The target was a bacterial protein containing a PD(D/E)XK endonuclease domain.

Target sequence: MPRLDTRLEAEGAEFLVLGQLLLHKIASYKTYTNMPGYDLVATNPESNKSAMVQVKSRWRTGAAAFPIKNFGCDFVVVVLLNRGSKDGKKEVLPPRYYIFPVEIIRCAPRSKDWGKVNLKDIPNFQEYEEKWHLISDFLGDQNA

Starting design, a minibinder of 63 residues: SLREEIIRTIRKIRRSIRNIRENKRKVREARDGRRKFADMILLGQTEQYLRLLIAYLIWLLAQ

In silico complex, binder last:
């Protein structure tokens, strides 16, 4: 059923983002709760700060619009999973990660049908690709 | 130097104790469940960080 497949895709994206955060030395944790608004908590106990991180993903290669209705977080990380297409005609590519402060997404143009934000409608969206330092800077990490 | 590392570690311990007090207050006074949960995670991490700092200081003093 589409609902089960969608849940598996979202869970996979959350683990990918968690892995990326940890590899960037940002101590982070999956919530494993039905907490609306975010999926991960990033922390810095030295600076005494935390960040609520929401993960959004698109499975299909080339898809770039995602629904979002809860902005109770500090960051939205968008993962383009690039897993091809059901008909096999689209290529499987490496995932791409975009790190947005939530206000960028809150202010973005939104479709009226499902409240979708399209990455290409975000001004200069490419400048957010792989910008994991936005999260570490928020956490007070002094990258000395 | 070993002396400098001991002093630095003591400063981190003092800061961590203050942070734990502040985190406990934030969790107690939180009005938003989402922020409260994130602060509870941070509190646990700050408490563990303090335990690690104390263990490290004990190790340094044994050198």

The site on the target combined strand residues, including Tyr29, Val41, Thr43, Asn48 and Met52, with loop residues such as Met35, Tyr38, Pro45, Glu46 and Gly72. The binder covered it mainly with helix 2, while helix 1 reached target Glu46 and Asn48. Every structure and every effect on binding described here came from a computational prediction, not from an experiment. Each variant was built on the best design so far, called the baseline, and compared with it.

## Variant 1: L42K

Binder Leu42, in helix 2, rested against target Thr43, Asn48, Lys49 and Ser50. Compared with the baseline, the L42K variant was predicted to bind far more weakly. No reliable binding arrangement emerged. A charged side chain was probably costly to bury in the leucine's place, especially beside target Lys49.

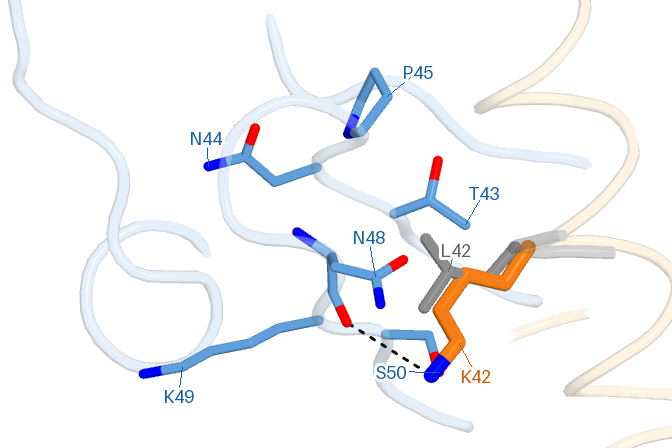
L42K, with the old side chain in gray, the new one in orange, and target residues including Thr43, Asn48 and Lys49 in blue. Here and below, any dashes link polar atoms that lie close in one sampled model; the discussion ignores those that don't recur across predictions.

## Variant 2: G33W

Here G33W was examined, at a helix 2 glycine that only grazed target Met35. Predicted binding was greatly diminished, and the binder could not be placed with confidence. The bulky indole may have lacked room, or the backbone may have needed glycine's flexibility.

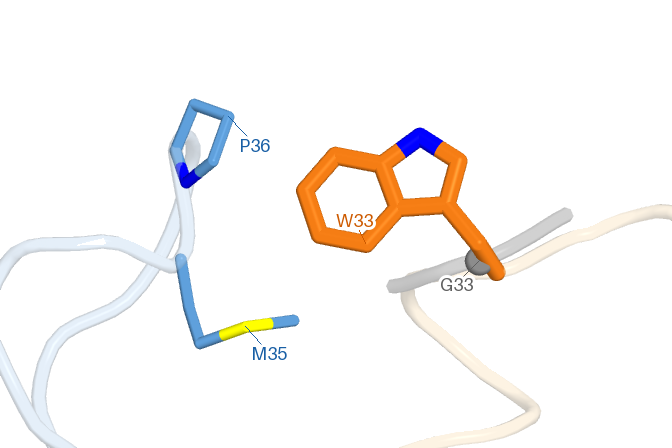
G33W beside target Met35 and Pro36.

## Variant 3: F37P

Binder Phe37, in helix 2, lay against target Thr31, Thr33 and Met35. After F37P, modelled binding improved, and this variant became the baseline. Pro37 kept only the Met35 contact. Binder Thr46 gained contact with target Pro45, while binder Ala38 lost target Met52. Proline is often tolerated near the start of a helix, and removing the large ring perhaps let the helix settle differently, though the contacts alone did not explain the gain.

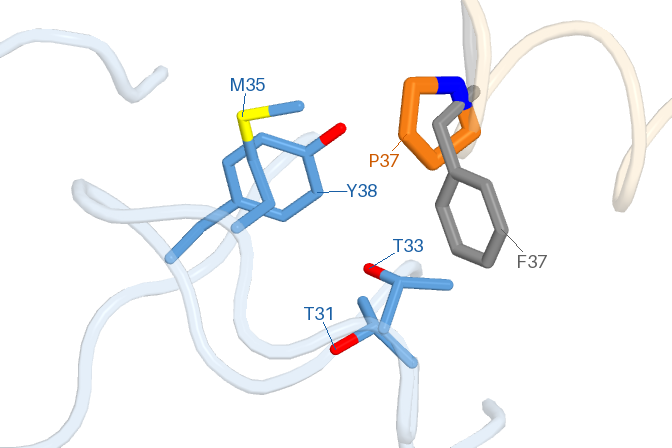
F37P with target Thr31, Thr33, Met35 and Tyr38.

## Variant 4: I41E

Binder Ile41, in helix 2, sat on target Tyr29 and Val41. The binder with I41E was a weaker predicted hit than the baseline. Glu41 touched the same two residues, and binder Ala38 even gained a backbone hydrogen bond to target Tyr38 and contact with Met52. The likely cost was stripping water from a carboxylate on a largely nonpolar patch.

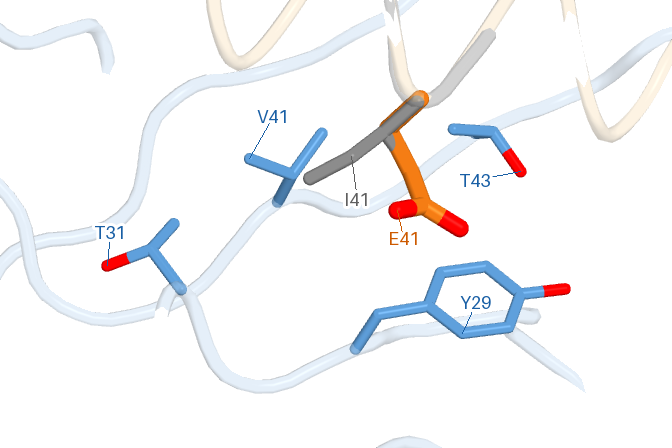
I41E with target Tyr29, Thr31, Val41 and Thr43.

## Variant 5: N23D

Binder Asn23, in helix 1, formed a hydrogen bond to target Asn48. Owing to N23D, the modelled complex weakened sharply, leaving no trustworthy arrangement to inspect. Aspartate has nearly the shape of asparagine, but its side chain is charged and cannot donate a hydrogen bond, which suggested that the neutral amide mattered.

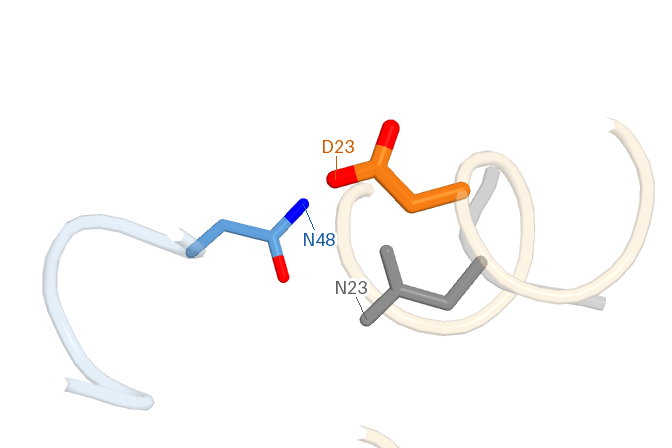
N23D, overlaid on the earlier design's pose, beside target Asn48.

## Variant 6: R35A+L42V

R35A+L42V shortened two helix 2 side chains. Binder Arg35 had hydrogen-bonded to target Ser50 and touched Met52, while Leu42 had covered target Thr43 and Asn48 through Ser50. Against the baseline, the variant was expected to bind far more weakly, and its placement was uncertain. Lost packing was a plausible cause, but the two mutations could not be separated.

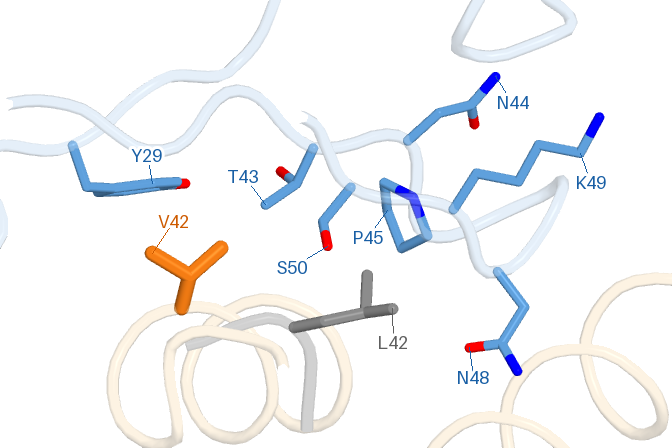
L42V, overlaid on the earlier design's pose, with target residues including Thr43, Asn48 and Ser50.

## Variant 7: N23G

Next came N23G, which removed the binder amide that bonded to target Asn48. Computed binding was greatly reduced. Gly23 made no lasting contact with the target. Glycine may also have loosened helix 1, but the simplest reading of both substitutions here was a need for asparagine's hydrogen bond.

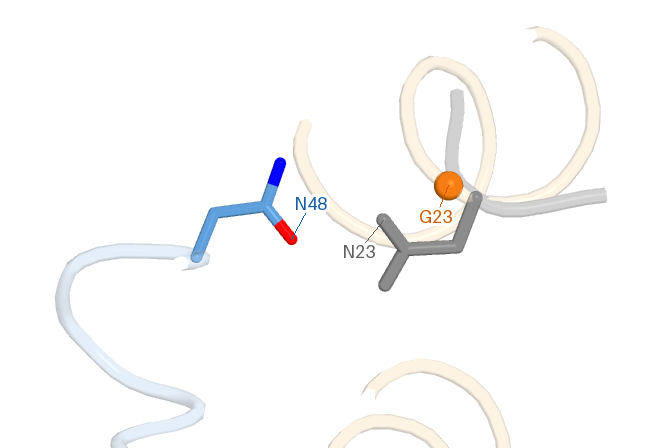
N23G beside target Asn48.

## Variant 8: R34Y

Binder Arg34, in helix 2, made a backbone hydrogen bond to target Tyr38 and touched Gly72. Predicted binding improved after R34Y, which joined F37P in the baseline. Tyr34 kept both interactions, added packing against target Met35 and Tyr38, and hydrogen-bonded to the Gly72 backbone. Binder Ala38 also met target Met52, and binder Gln45 met target Thr43. Tyrosine apparently suited these loops by offering a ring to their side chains and a polar tip to their backbone.

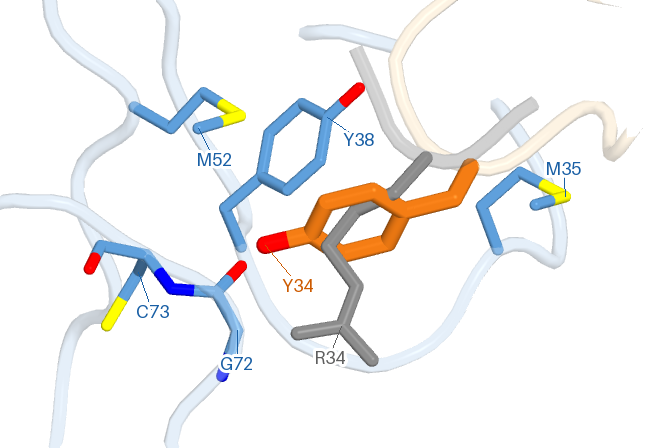
R34Y with target Met35, Tyr38, Met52, Gly72 and Cys73.

## Variant 9: G33W+L42Q

Binder Gly33 scarcely reached target Met35, and Leu42 still covered target Thr43 and Asn48 through Ser50. With G33W+L42Q, the binder was a far weaker predicted hit than the baseline. Yet Trp33 lay against Met35, Gln42 hydrogen-bonded to target Asn48 and the backbones of Asn44 and Lys49, and binder Arg15 gained a salt bridge with target Glu46. These additions did not explain the loss. G33W had already been harmful alone, so the glutamine's share was unknown.

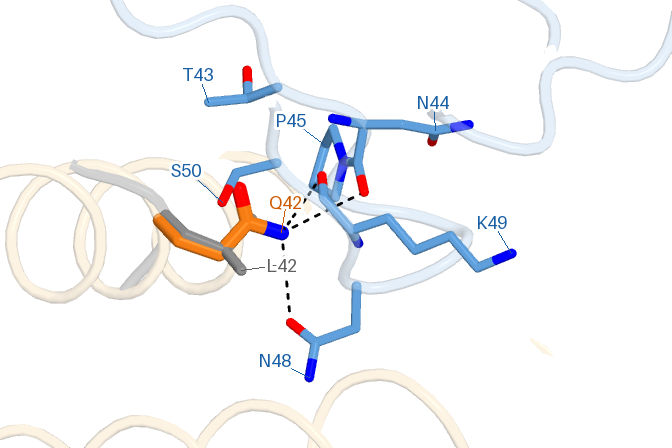
L42Q with target residues including Asn44, Asn48 and Lys49.

## Variant 10: Q45S+E47K

In helix 2, Gln45 hydrogen-bonded to target Tyr29 and touched both Tyr29 and Thr43, whereas binder Glu47 had no consistent partner on the target. With Q45S+E47K, the modelled complex strengthened, and both mutations were carried forward. Ser45 still touched both residues but now hydrogen-bonded to Thr43, and Lys47 had no steady partner either. Binder Ile41 gained target Thr31, while binder Ala38 lost target Met52. The small serine may have allowed a closer fit, although an effect of the charge reversal could not be excluded.

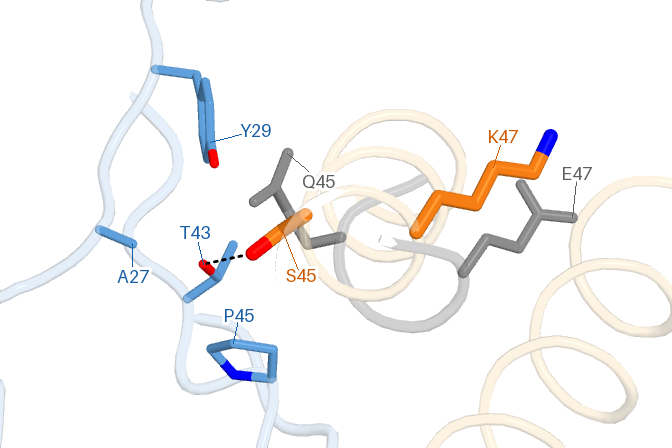
Q45S+E47K with target Ala27, Tyr29, Thr43 and Pro45.

## Variant 11: S45M

S45M replaced the binder serine that touched target Tyr29 and bonded to Thr43. This variant was predicted to bind more weakly than the baseline. Met45 contacted target Tyr29 and Pro45 but not Thr43. Binder Tyr34 gained target Met52 but lost its bond to the Gly72 backbone, and binder Ile41 lost target Thr31. The longer side chain probably shifted the helix as well as forfeiting a hydrogen bond.

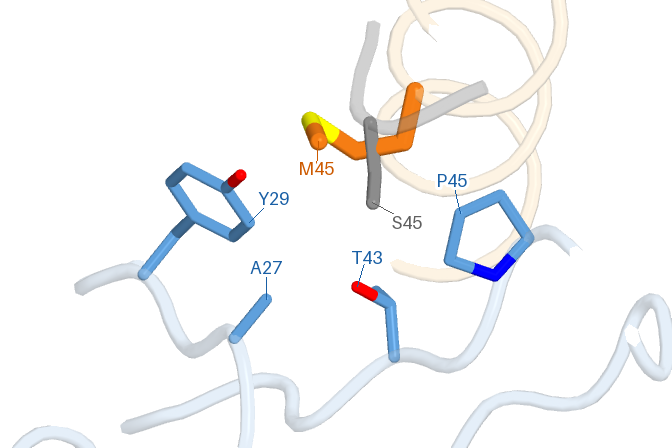
S45M with target Ala27, Tyr29, Thr43 and Pro45.

## Variant 12: N23G+Y34R

Here N23G+Y34R was examined. Binder Asn23 had bonded to target Asn48, and binder Tyr34 had engaged target Met35, Tyr38 and Gly72. Predicted binding was greatly diminished. Gly23 had no stable contact, and Arg34 retained only the backbone bond to Tyr38 and contact with Gly72. New interactions, including a salt bridge from binder Arg35 to target Asp74, apparently did not compensate. Earlier single changes suggested that both mutations contributed.

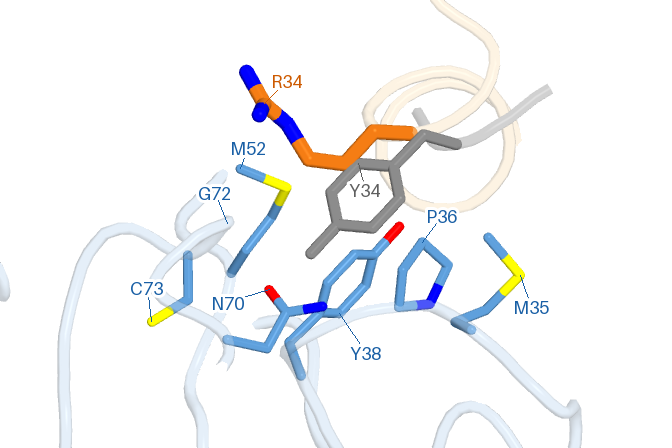
Y34R with target residues including Met35, Tyr38 and Gly72.

## Variant 13: R35V

In this baseline, binder Arg35 leaned on target Met52. After R35V, computed binding deteriorated severely. Val35 made no persistent contact, and neighboring Tyr34 lost its packing against target Tyr38 and its hydrogen bonds to Tyr38 and Gly72. Arginine's long side chain may have steadied this end of the helix, a role for which short, branched valine was poorly suited.

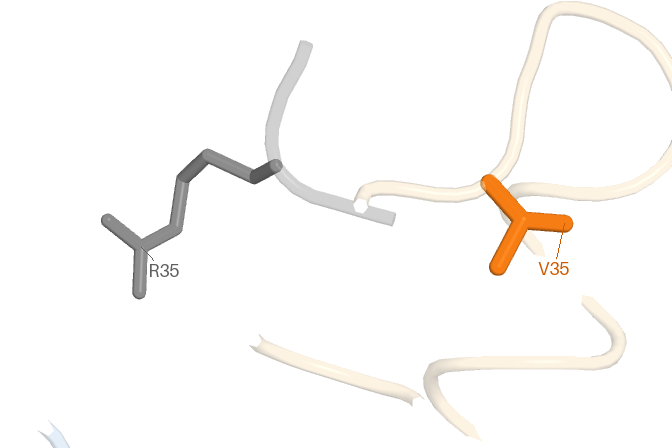
R35V, with the old binder overlaid on the new pose and no target residue near enough to draw.

## Variant 14: I41M

Binder Ile41 now touched target Tyr29, Thr31 and Val41. The binder with I41M was predicted to be a hit comparable to the baseline, and isoleucine was retained. Met41 reached the same three residues. Together with I41E, this suggested that nonpolar character mattered more here than exact shape.

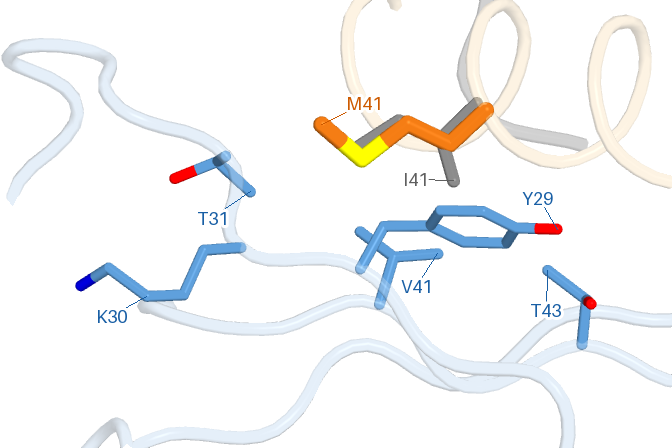
I41M with target residues including Tyr29, Thr31 and Val41.

## Variant 15: L42A+Y49F

Binder Leu42 contacted target Thr43 and Asn48 through Ser50, while Tyr49, further along helix 2, lay against target Pro45 and Glu46. Owing to L42A+Y49F, the modelled complex weakened greatly and had no dependable geometry. Losing leucine's bulk would fit the other results at position 42, but removal of the tyrosine hydroxyl might also have mattered.

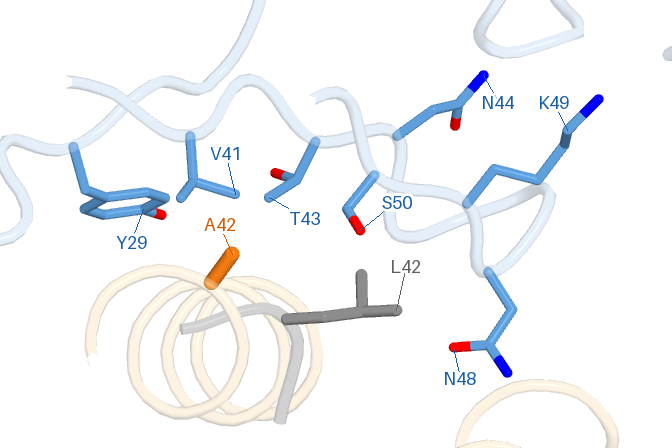
L42A, overlaid on the earlier design's pose, with target residues including Thr43, Asn48 and Ser50.

## Variant 16: N19D+Y49L

N19D+Y49L altered both helices. Binder Asn19 had touched target Asn48, and binder Tyr49 had covered target Pro45 and Glu46. Relative to the baseline, the variant was predicted to bind far more weakly, with no convincing placement on the target. The added negative charge, the lost aromatic surface, or both could have been responsible.

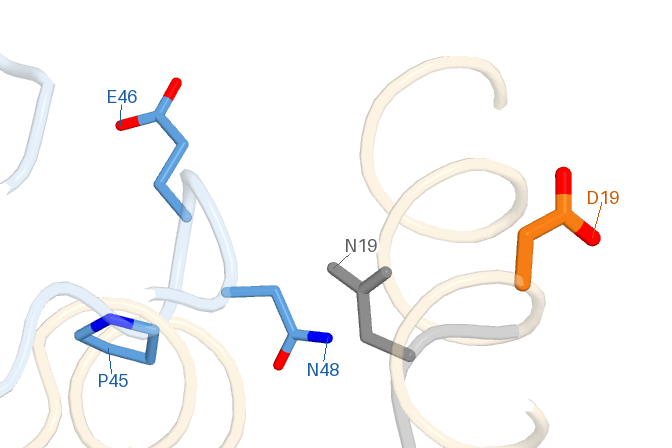
N19D, overlaid on the earlier design's pose, with target Pro45, Glu46 and Asn48.

## What the target wanted

The best design was variant 10, carrying R34Y+F37P+Q45S+E47K. Its predicted binding was far better than that of the start, and its interface was modelled with confidence.

Final sequence: SLREEIIRTIRKIRRSIRNIRENKRKVREARDGYRKPADMILLGSTKQYLRLLIAYLIWLLAQ

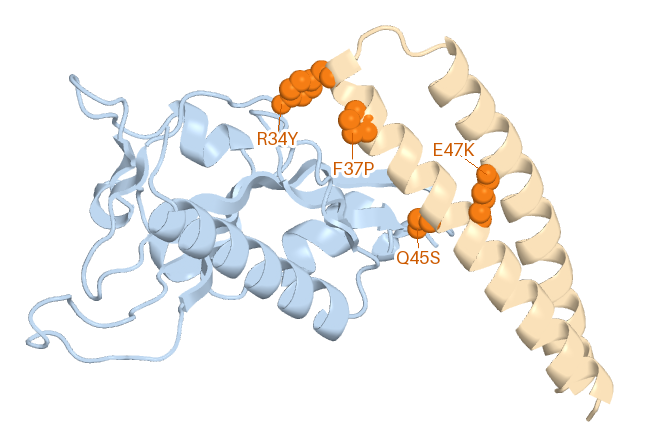
The whole final complex, with the target in pale blue, the binder in pale orange, and side chains that differ from the start as orange spheres.

The predictions favored a nonpolar center on binder helix 2: leucine at 42 against target Thr43 and Asn48 through Ser50, and isoleucine or methionine at 41 over target Tyr29 and Val41. Toward the start of that helix, they favored tyrosine at 34 among target Met35, Tyr38 and Gly72, arginine at 35 against target Met52, and proline over phenylalanine at 37. Hydrogen bonds completed the preferred interface, from binder Asn23 to target Asn48 and from binder Ser45, introduced together with Lys47, to target Thr43. Binder Asn19 and Tyr49 seemed worth keeping, although neither was changed alone.

The predictions disfavored glutamate at binder position 41, lysine at 42, tryptophan at 33, valine at 35, methionine at 45, and aspartate or glycine at 23. Every variant lacking Leu42 was predicted to bind far more weakly, though most also carried a second mutation.